Designing a minibinder against a DUF3006 family protein

The target is a DUF3006 family protein from Planococcaceae, and the sequence used may be one domain of it.

Target sequence: MRDTMTKYTIDRMEDGYYVLLDREDEEQEWLLPVTAVIGDVEEGDIVSVTVCETEENRTYELTRHEEERKAQEDYVRQLLEKLQKKNKKDV

The site has two parts: a helix running from target Arg69 to Asn87, and neighboring strands and loops that carry target Asp11, Arg12 and Glu43. The binder is a helical protein of 89 residues.

Starting design: MSRIEKFFENEKVRKFLEKYGSKEAEEVLRAYLRQIGAYSLAEVILENEDDIEEYLKELLKDAFAYYAKKGRSTEKVAEARDNFLEKLQ

The predicted pose of the binder on its target:
């Protein structure tokens, strides 16, 4: 059994919260207070969430799936090139 | 507001969806853009006003194909796709 942790997309930051969308069920939003998040993330990042709880606080460690995000960005770049080639005959 | 949310508020995008789309098509396209992480692509499409309709046609075709591949194409979604394709002819 390989890595089966739930993955989320960072969709936006709204009113002091990151809004995470479950990649397998986009209707499921998870709002994480920015002040409780550990990790540098941006809109579009694919992350896993580790919940760290103490007696006083709950924090969320976000781990980016960099290879997966890069594959997405490559896919999107190819899509854009396809669209532009159609209009410009550019190789 | 995210770049994808801004995309769907653009007047030319709204006109495209009125002419070729539907509520279901809009939902499919939004979910597709989020799933592939196309936040920067949304901005690029809006910057190319003269080509925006052609970009949107191809993008919506890709979105419907994505849903069909995942086995998430409901009867309403399939009908929306067929109506869209008919309008392209």
């Amino acid at each position: 059994m390989r890595d089966t942790m739930t993955k989320y997309t960072i969709d936006r930051m709204e009113d002091g919260y990151y809004v995470l969308l479950d990649r397998e069920d986009e209707e499921q939003e998870w709002l994480l207070p920015v002040t409780a998040v550990i990790g540098d993330v941006e809109e579009g990042d694919i992350v896993s969430v580790t919940v760290c709880e103490t007696e006083e606080n709950r924090t969320y460690e976000l781990t980016r799936h960099e290879e997966e995000r890069k594959a997405q960005e490559d896919y999107v770049r190819q899509l854009l090139e396809k669209l532009q080639k159609k209009n410009k005959k550019d190789v | 507001m995210s770049r994808i949310e801004k995309f769907f508020e653009n007047e030319k995008v709204r006109k495209f969806l009125e002419k070729y789309g539907s509520k279901e098509a809009e939902e499919v396209l939004r979910a597709y853009l989020r799933q592939i992480g196309a936040y920067s692509l949304a901005e690029v499409i809006l910057e190319n006003e003269d080509d925006i309709e052609e970009y949107l046609k191809e993008l919506l075709k890709d979105a419907f194909a994505y849903y069909a591949k995942k086995g998430r194409s409901t009867e309403k979604v399939a009908e929306a796709r067929d109506n869209f394709l008919e309008k392209l002819q």

Structures and outcomes alike are computed, with a model's score rather than an experiment settling each comparison. Each round mutates the best design so far and is judged against it. Residues belong to the binder unless marked as the target's.

Q: In round 1, what follows from tyrosine 32 to histidine, leucine 41 to glutamate and aspartate 51 to asparagine?

A: Predicted binding is weaker, so the starting design stays. Position 32 in helix 3 loses its hydrogen bond to target Tyr75. Position 41 in helix 4 loses target Leu79 and puts a charge against target Val76 and Leu80, probably a poor match.

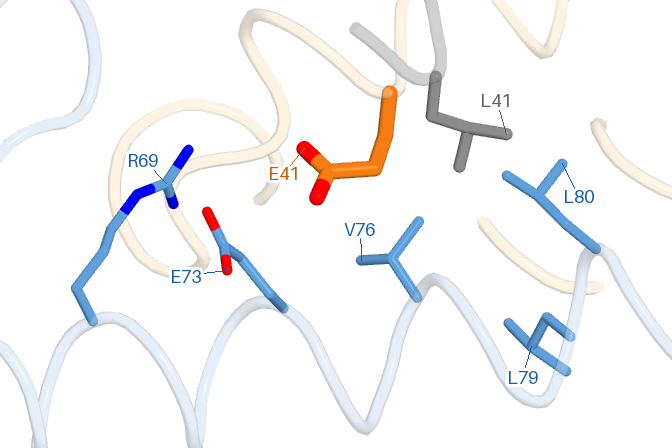
Leucine 41 to glutamate near target Val76, Leu79 and Leu80, with the old side chain gray, the new one orange and target residues blue. Throughout, dashed lines are the polar contacts of just the one model drawn; the text follows the consensus of the predictions, so the two can differ.

Q: How does round 2 fare with glutamate 9 to serine, glutamine 35 to leucine and valine 44 to leucine?

A: Predicted affinity is lower, and the mutations are dropped. Position 35 keeps its backbone hydrogen bond to target Gln72 but loses the one to target Arg23, which may contribute. Leu44 still meets target Leu80, and position 9 has no lasting contact either way.

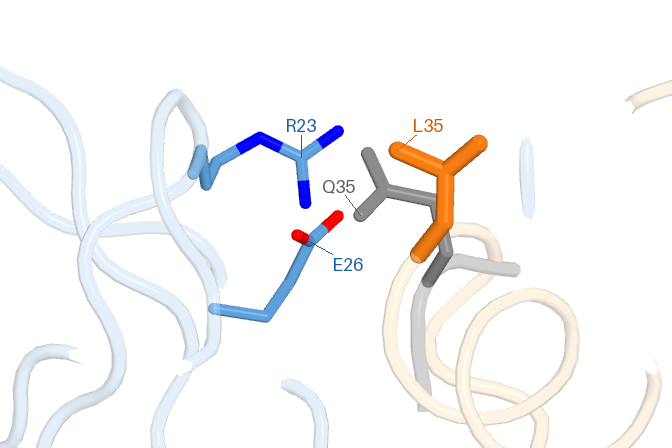
Glutamine 35 to leucine, with target Arg23 and Glu26.

Q: Round 3 combines tyrosine 32 to phenylalanine, arginine 34 to serine and valine 44 to asparagine. What happens?

A: The design is far inferior by the score and is discarded. Originally, Tyr32 hydrogen-bonds to target Tyr75, Arg34 pairs with target Asp11, and Val44 touches target Leu80. The mutant cannot be placed reliably, so its contacts are unknown.

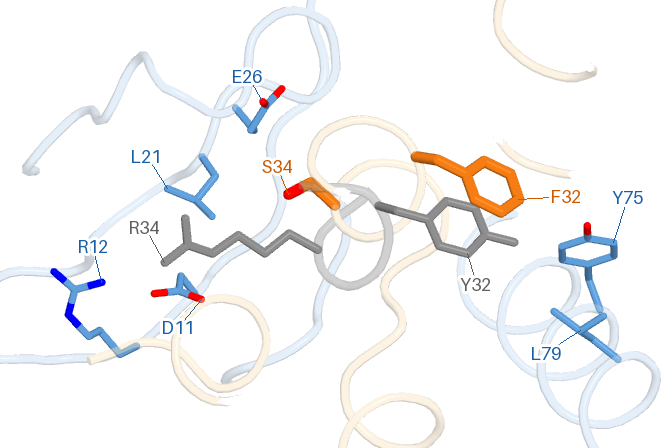
Arginine 34 to serine and tyrosine 32 to phenylalanine, with target Asp11 and Tyr75.

Q: What does arginine 34 to serine do alone, in round 4?

A: Predicted binding is far weaker, so Arg34 stays. From helix 3, it forms a salt bridge with target Asp11 and rests against target Leu21. Serine is presumably too short to do either job, and the binder's placement again becomes uncertain.

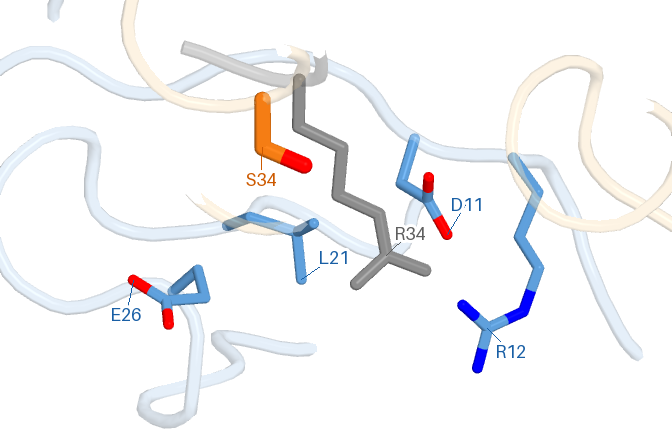
Arginine 34 to serine, with target Asp11, Arg12 and Leu21.

Q: Round 5 brings glycine 37 to lysine and valine 44 to alanine. What is the result?

A: Predicted affinity is much lower, and neither is kept. Gly37 makes a backbone hydrogen bond to target Arg69 from a loop that may have no room for lysine, while alanine offers target Leu80 less surface. No dependable complex emerges to test either explanation.

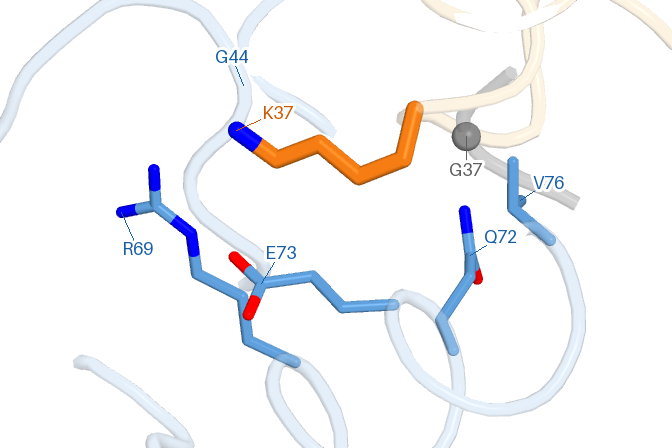
Glycine 37 to lysine, with target Arg69, Gln72 and Val76.

Q: What comes of glutamine 35 to tryptophan and isoleucine 36 to tryptophan in round 6?

A: The pair is predicted to destabilize the complex greatly and is rejected. Ile36 lies against target Tyr75 and Val76, whereas Trp36 meets target Ala71, Gln72 and Tyr75, and Trp35 leans on target Arg23. The binder shifts, perhaps to fit the rings, and salt bridges from Arg3 to target Glu43 and Glu5 to target Arg12 disappear.

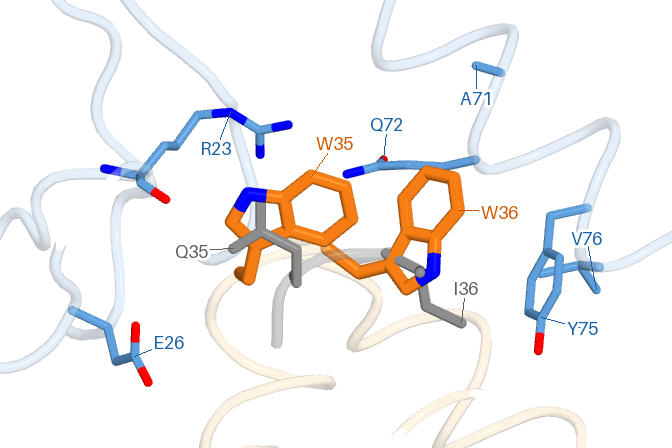
Isoleucine 36 to tryptophan and glutamine 35 to tryptophan, with target Arg23, Gln72 and Tyr75.

Q: Round 7 pairs valine 44 to isoleucine with aspartate 51 to asparagine. How does it compare?

A: Predicted binding is stronger, making this the best design so far. Ile44 keeps the contact with target Leu80, and Asn51, in a loop, settles against target Asn87, which aspartate only grazes. Either the added hydrophobic bulk or the neutral amide could be responsible.

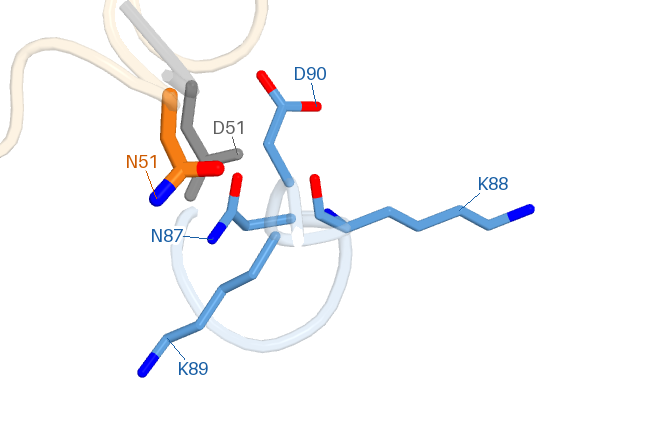
Aspartate 51 to asparagine, with target Asn87.

Q: In round 8, what follows from tyrosine 32 to isoleucine, leucine 41 to phenylalanine and aspartate 62 to glutamate?

A: Predicted affinity is far lower, and all are dropped. The original residues engage the target helix, from Tyr75 through its hydrophobic face to Lys82. Phenylalanine may crowd that face, but there is no trustworthy arrangement to inspect.

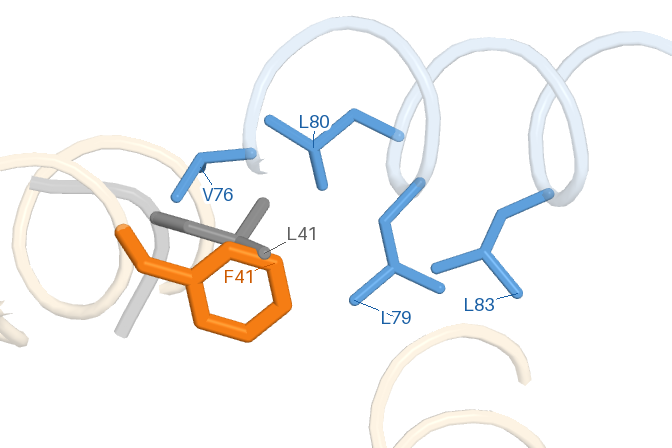
Leucine 41 to phenylalanine, with target Val76, Leu79 and Leu80.

Q: How does round 9 fare with glutamine 35 to aspartate, alanine 38 to leucine and aspartate 62 to methionine?

A: It is far inferior by the score and is set aside. Methionine cannot reproduce the salt bridge from Asp62 to target Lys82, and leucine may not fit where Ala38 brushes target Val76. The mutant's position is too uncertain to confirm this.

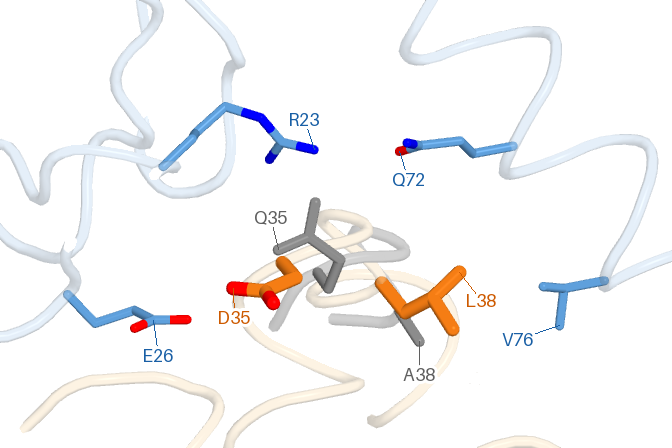
Glutamine 35 to aspartate and alanine 38 to leucine, with target Arg23, Gln72 and Val76.

Q: What does glutamate 58 to aspartate do in round 10?

A: Predicted binding is about the same, and Glu58 stays. Both acids reach from helix 5 to target Leu83 and form a salt bridge with target Lys86, so the shorter chain seems sufficient.

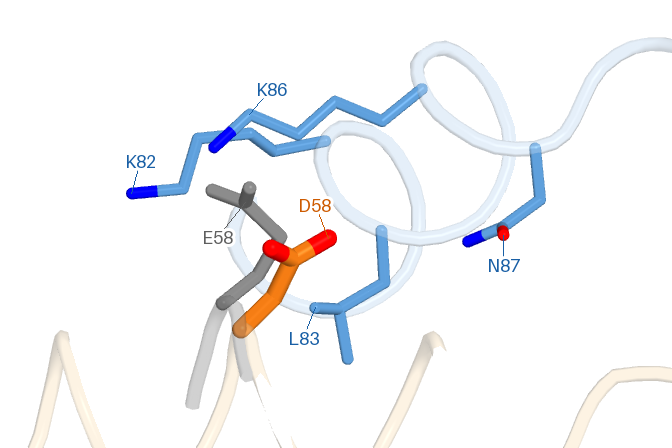
Glutamate 58 to aspartate, with target Leu83 and Lys86.

Q: Round 11 combines isoleucine 45 to leucine, asparagine 48 to aspartate and glutamate 54 to asparagine. What happens?

A: The set is predicted to stabilize the complex and is carried forward. Leu45 reaches target Leu83, which isoleucine does not, and Leu59 joins it there. Asn54 hydrogen-bonds to target Asn87, which glutamate hardly reaches, while position 48 stays off the interface. No single mutation can take the credit.

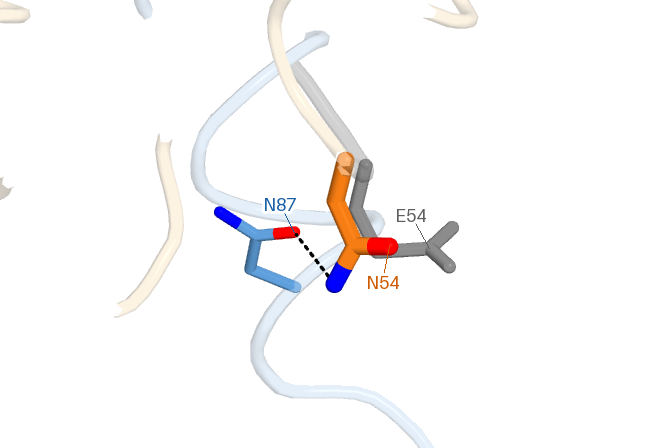
Glutamate 54 to asparagine, with target Asn87.

Q: What comes of leucine 59 to glycine in round 12?

A: Predicted affinity is lower, so Leu59 remains. Both position 59 and Leu45 lose contact with target Leu83, suggesting that these leucines work as a cluster. Glycine may also loosen helix 5.

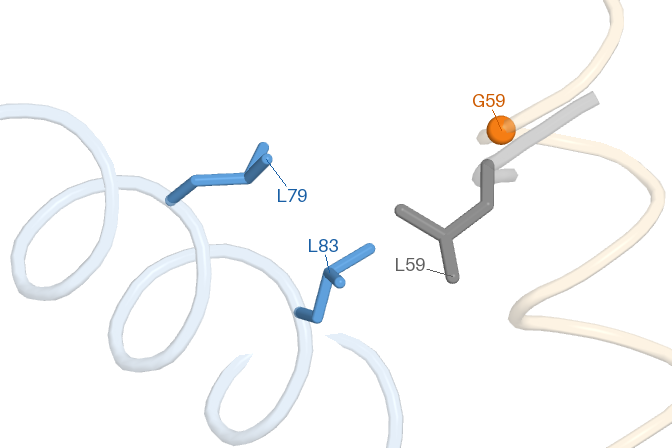
Leucine 59 to glycine, with target Leu79 and Leu83.

Q: Round 13 brings arginine 3 to phenylalanine, asparagine 51 to tyrosine and aspartate 62 to proline. What is the result?

A: Predicted binding is much weaker, and none is kept. Tyr51 still touches target Asn87, but position 3 loses its salt bridge to target Glu43, as does position 62 to target Lys82. Proline may distort helix 5 as well.

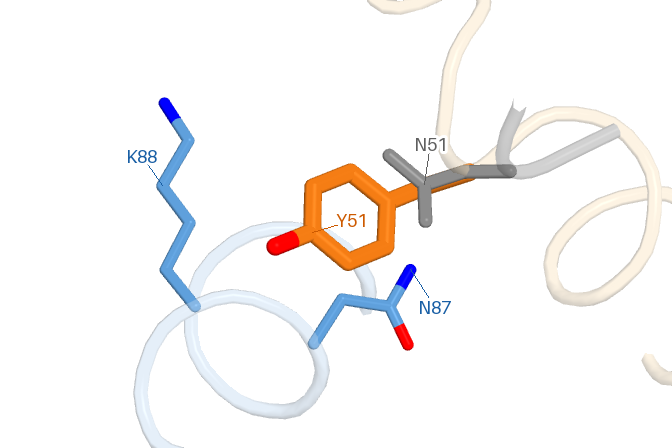
Asparagine 51 to tyrosine, with target Asn87 and Lys88.

Q: What does serine 2 to glutamate do in round 14?

A: It is predicted to destabilize the complex severely, so Ser2 stays. Serine sits against target Arg12, whereas glutamate lands near the acidic target Asp11 and Glu43, which probably repel it. Neighboring Arg3 also loses its backbone hydrogen bond to target Glu43.

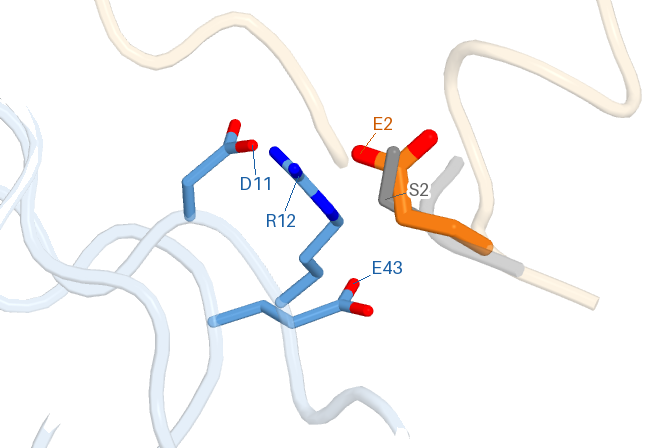
Serine 2 to glutamate, with target Asp11, Arg12 and Glu43.

Q: How does arginine 72 to lysine fare in round 15?

A: Predicted affinity is essentially unchanged, and Arg72 is retained. This loop arginine has no persistent partner on the target, and lysine only skims target Glu24, so the position appears peripheral.

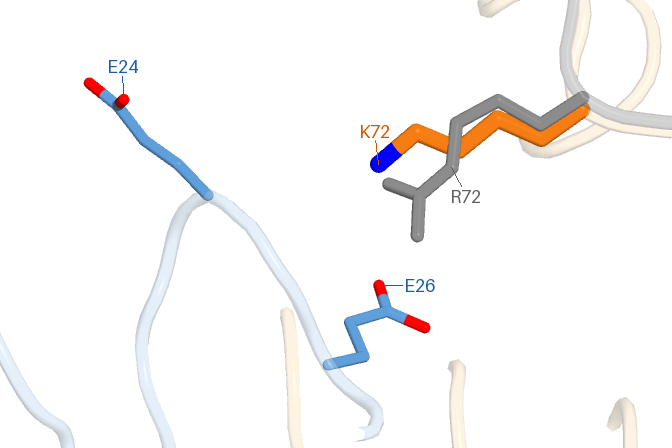
Arginine 72 to lysine, with target Glu24 and Glu26.

Q: Round 16 pairs leucine 41 to tyrosine with asparagine 51 to histidine. How does it compare?

A: It is inferior by the score and is dropped. His51 still meets target Asn87, but Tyr41 loses target Leu79, and Leu45 moves from target Leu83 to Leu80. A rigid ring may fit this surface poorly.

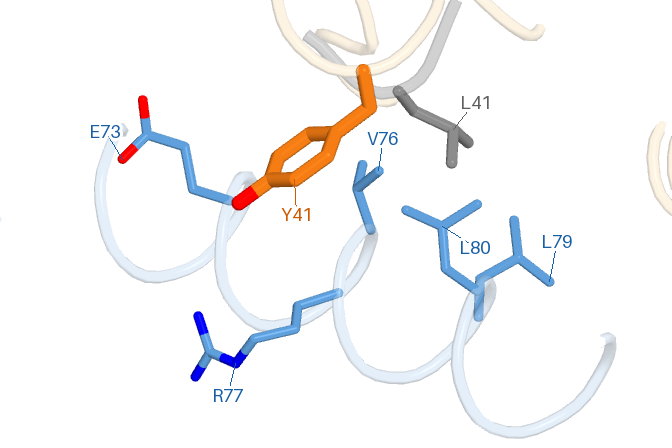
Leucine 41 to tyrosine, with target Val76, Leu79 and Leu80.

Q: What comes of leucine 41 to methionine in round 17?

A: Predicted affinity is higher, giving a new best design so far. Like leucine, Met41 covers target Val76, Leu79 and Leu80, and Ala38 now rests on target Val76 too. The flexible, unbranched chain may allow a closer fit.

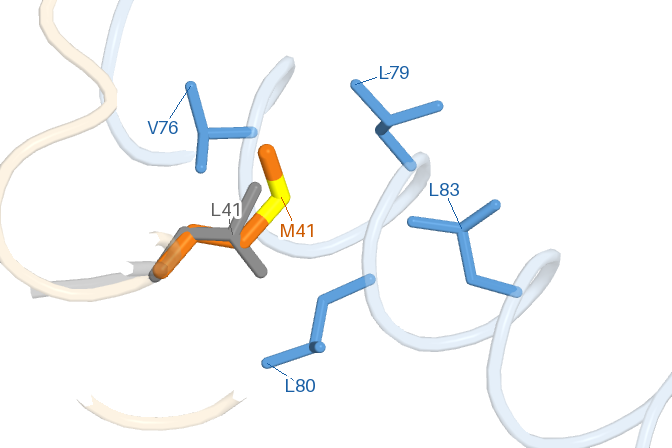
Leucine 41 to methionine, with target Val76, Leu79 and Leu80.

Q: What does glutamate 58 to asparagine do in round 18?

A: Predicted binding is far weaker, so Glu58 stays. Asn58 touches target Leu83 but loses the salt bridge to target Lys86, and the one from Asp62 to target Lys82 also goes. Since the similarly sized aspartate is tolerated, charge is probably what matters.

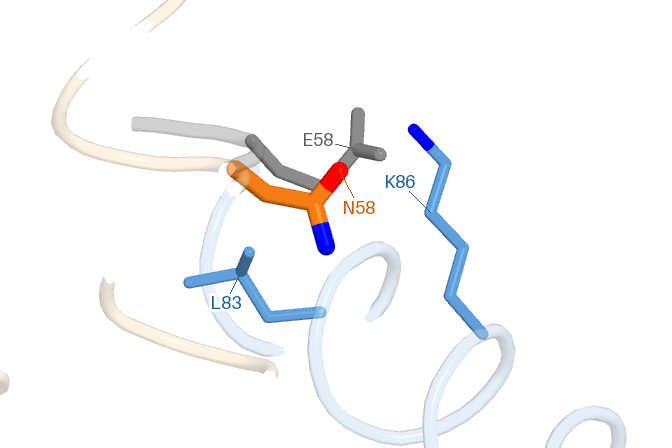
Glutamate 58 to asparagine, with target Leu83 and Lys86.

Q: Round 19 combines alanine 31 to serine and methionine 41 to leucine. What happens?

A: The design is about level by the score and is not adopted. Leu41 touches the same target residues as methionine, but Ala38 loses target Val76. Ser31 hydrogen-bonds to target Glu26, which alanine scarcely reaches, and Gln35 does too, perhaps offsetting the loss of methionine.

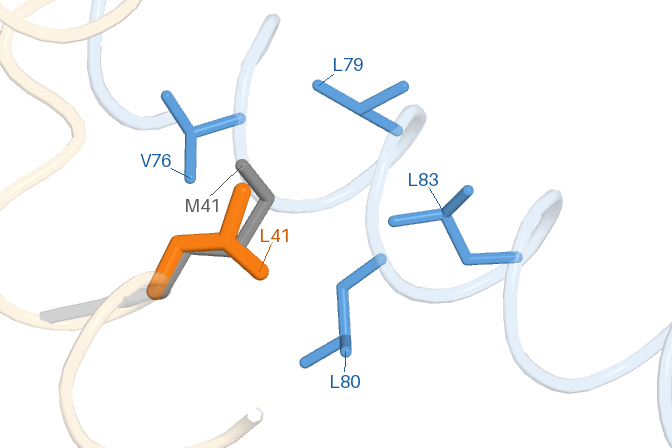
Methionine 41 to leucine, with target Val76, Leu79 and Leu80.

The best design overall comes from round 17 and is far superior to the start by the score, with a confidently predicted interface. Its new residues are Met41, Ile44, Leu45, Asp48, Asn51 and Asn54.

Final design: MSRIEKFFENEKVRKFLEKYGSKEAEEVLRAYLRQIGAYSMAEILLEDEDNIENYLKELLKDAFAYYAKKGRSTEKVAEARDNFLEKLQ

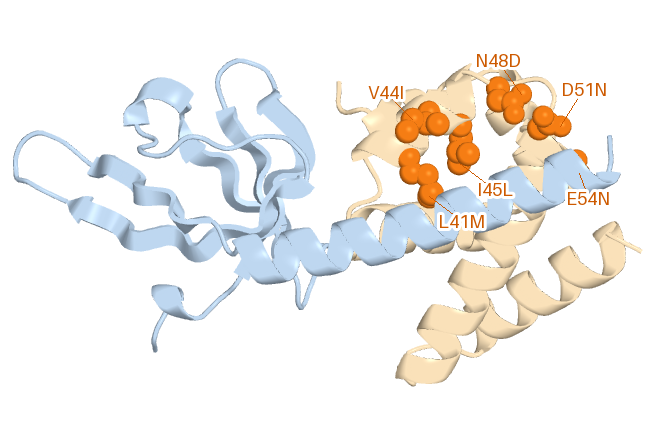
The final complex, with the target pale blue, the binder pale orange and side chains that differ from the start as orange spheres.

The predictions favor nonaromatic, hydrophobic side chains against target Val76, Leu79, Leu80 and Leu83, supplied by Ile36, Met41, Ile44, Leu45 and Leu59. Beside that face, they favor an acid at position 58 for target Lys86. The best design also keeps Asp62 for target Lys82 and Tyr32 for target Tyr75, and offers target Asn87 neutral amides at positions 51 and 54, though these positions change only alongside others.

At the strands and loops, the predictions favor Arg34 opposite target Asp11, with Tyr39 beside it and Arg3 paired with target Glu43. They argue against glutamate at position 2, serine at 34, loss of charge at 58 and glycine at 59. Less certainly, because the evidence comes from combined mutations, they disfavor added bulk at positions 35 to 38, an acid or aromatic ring at 41, and proline at 62.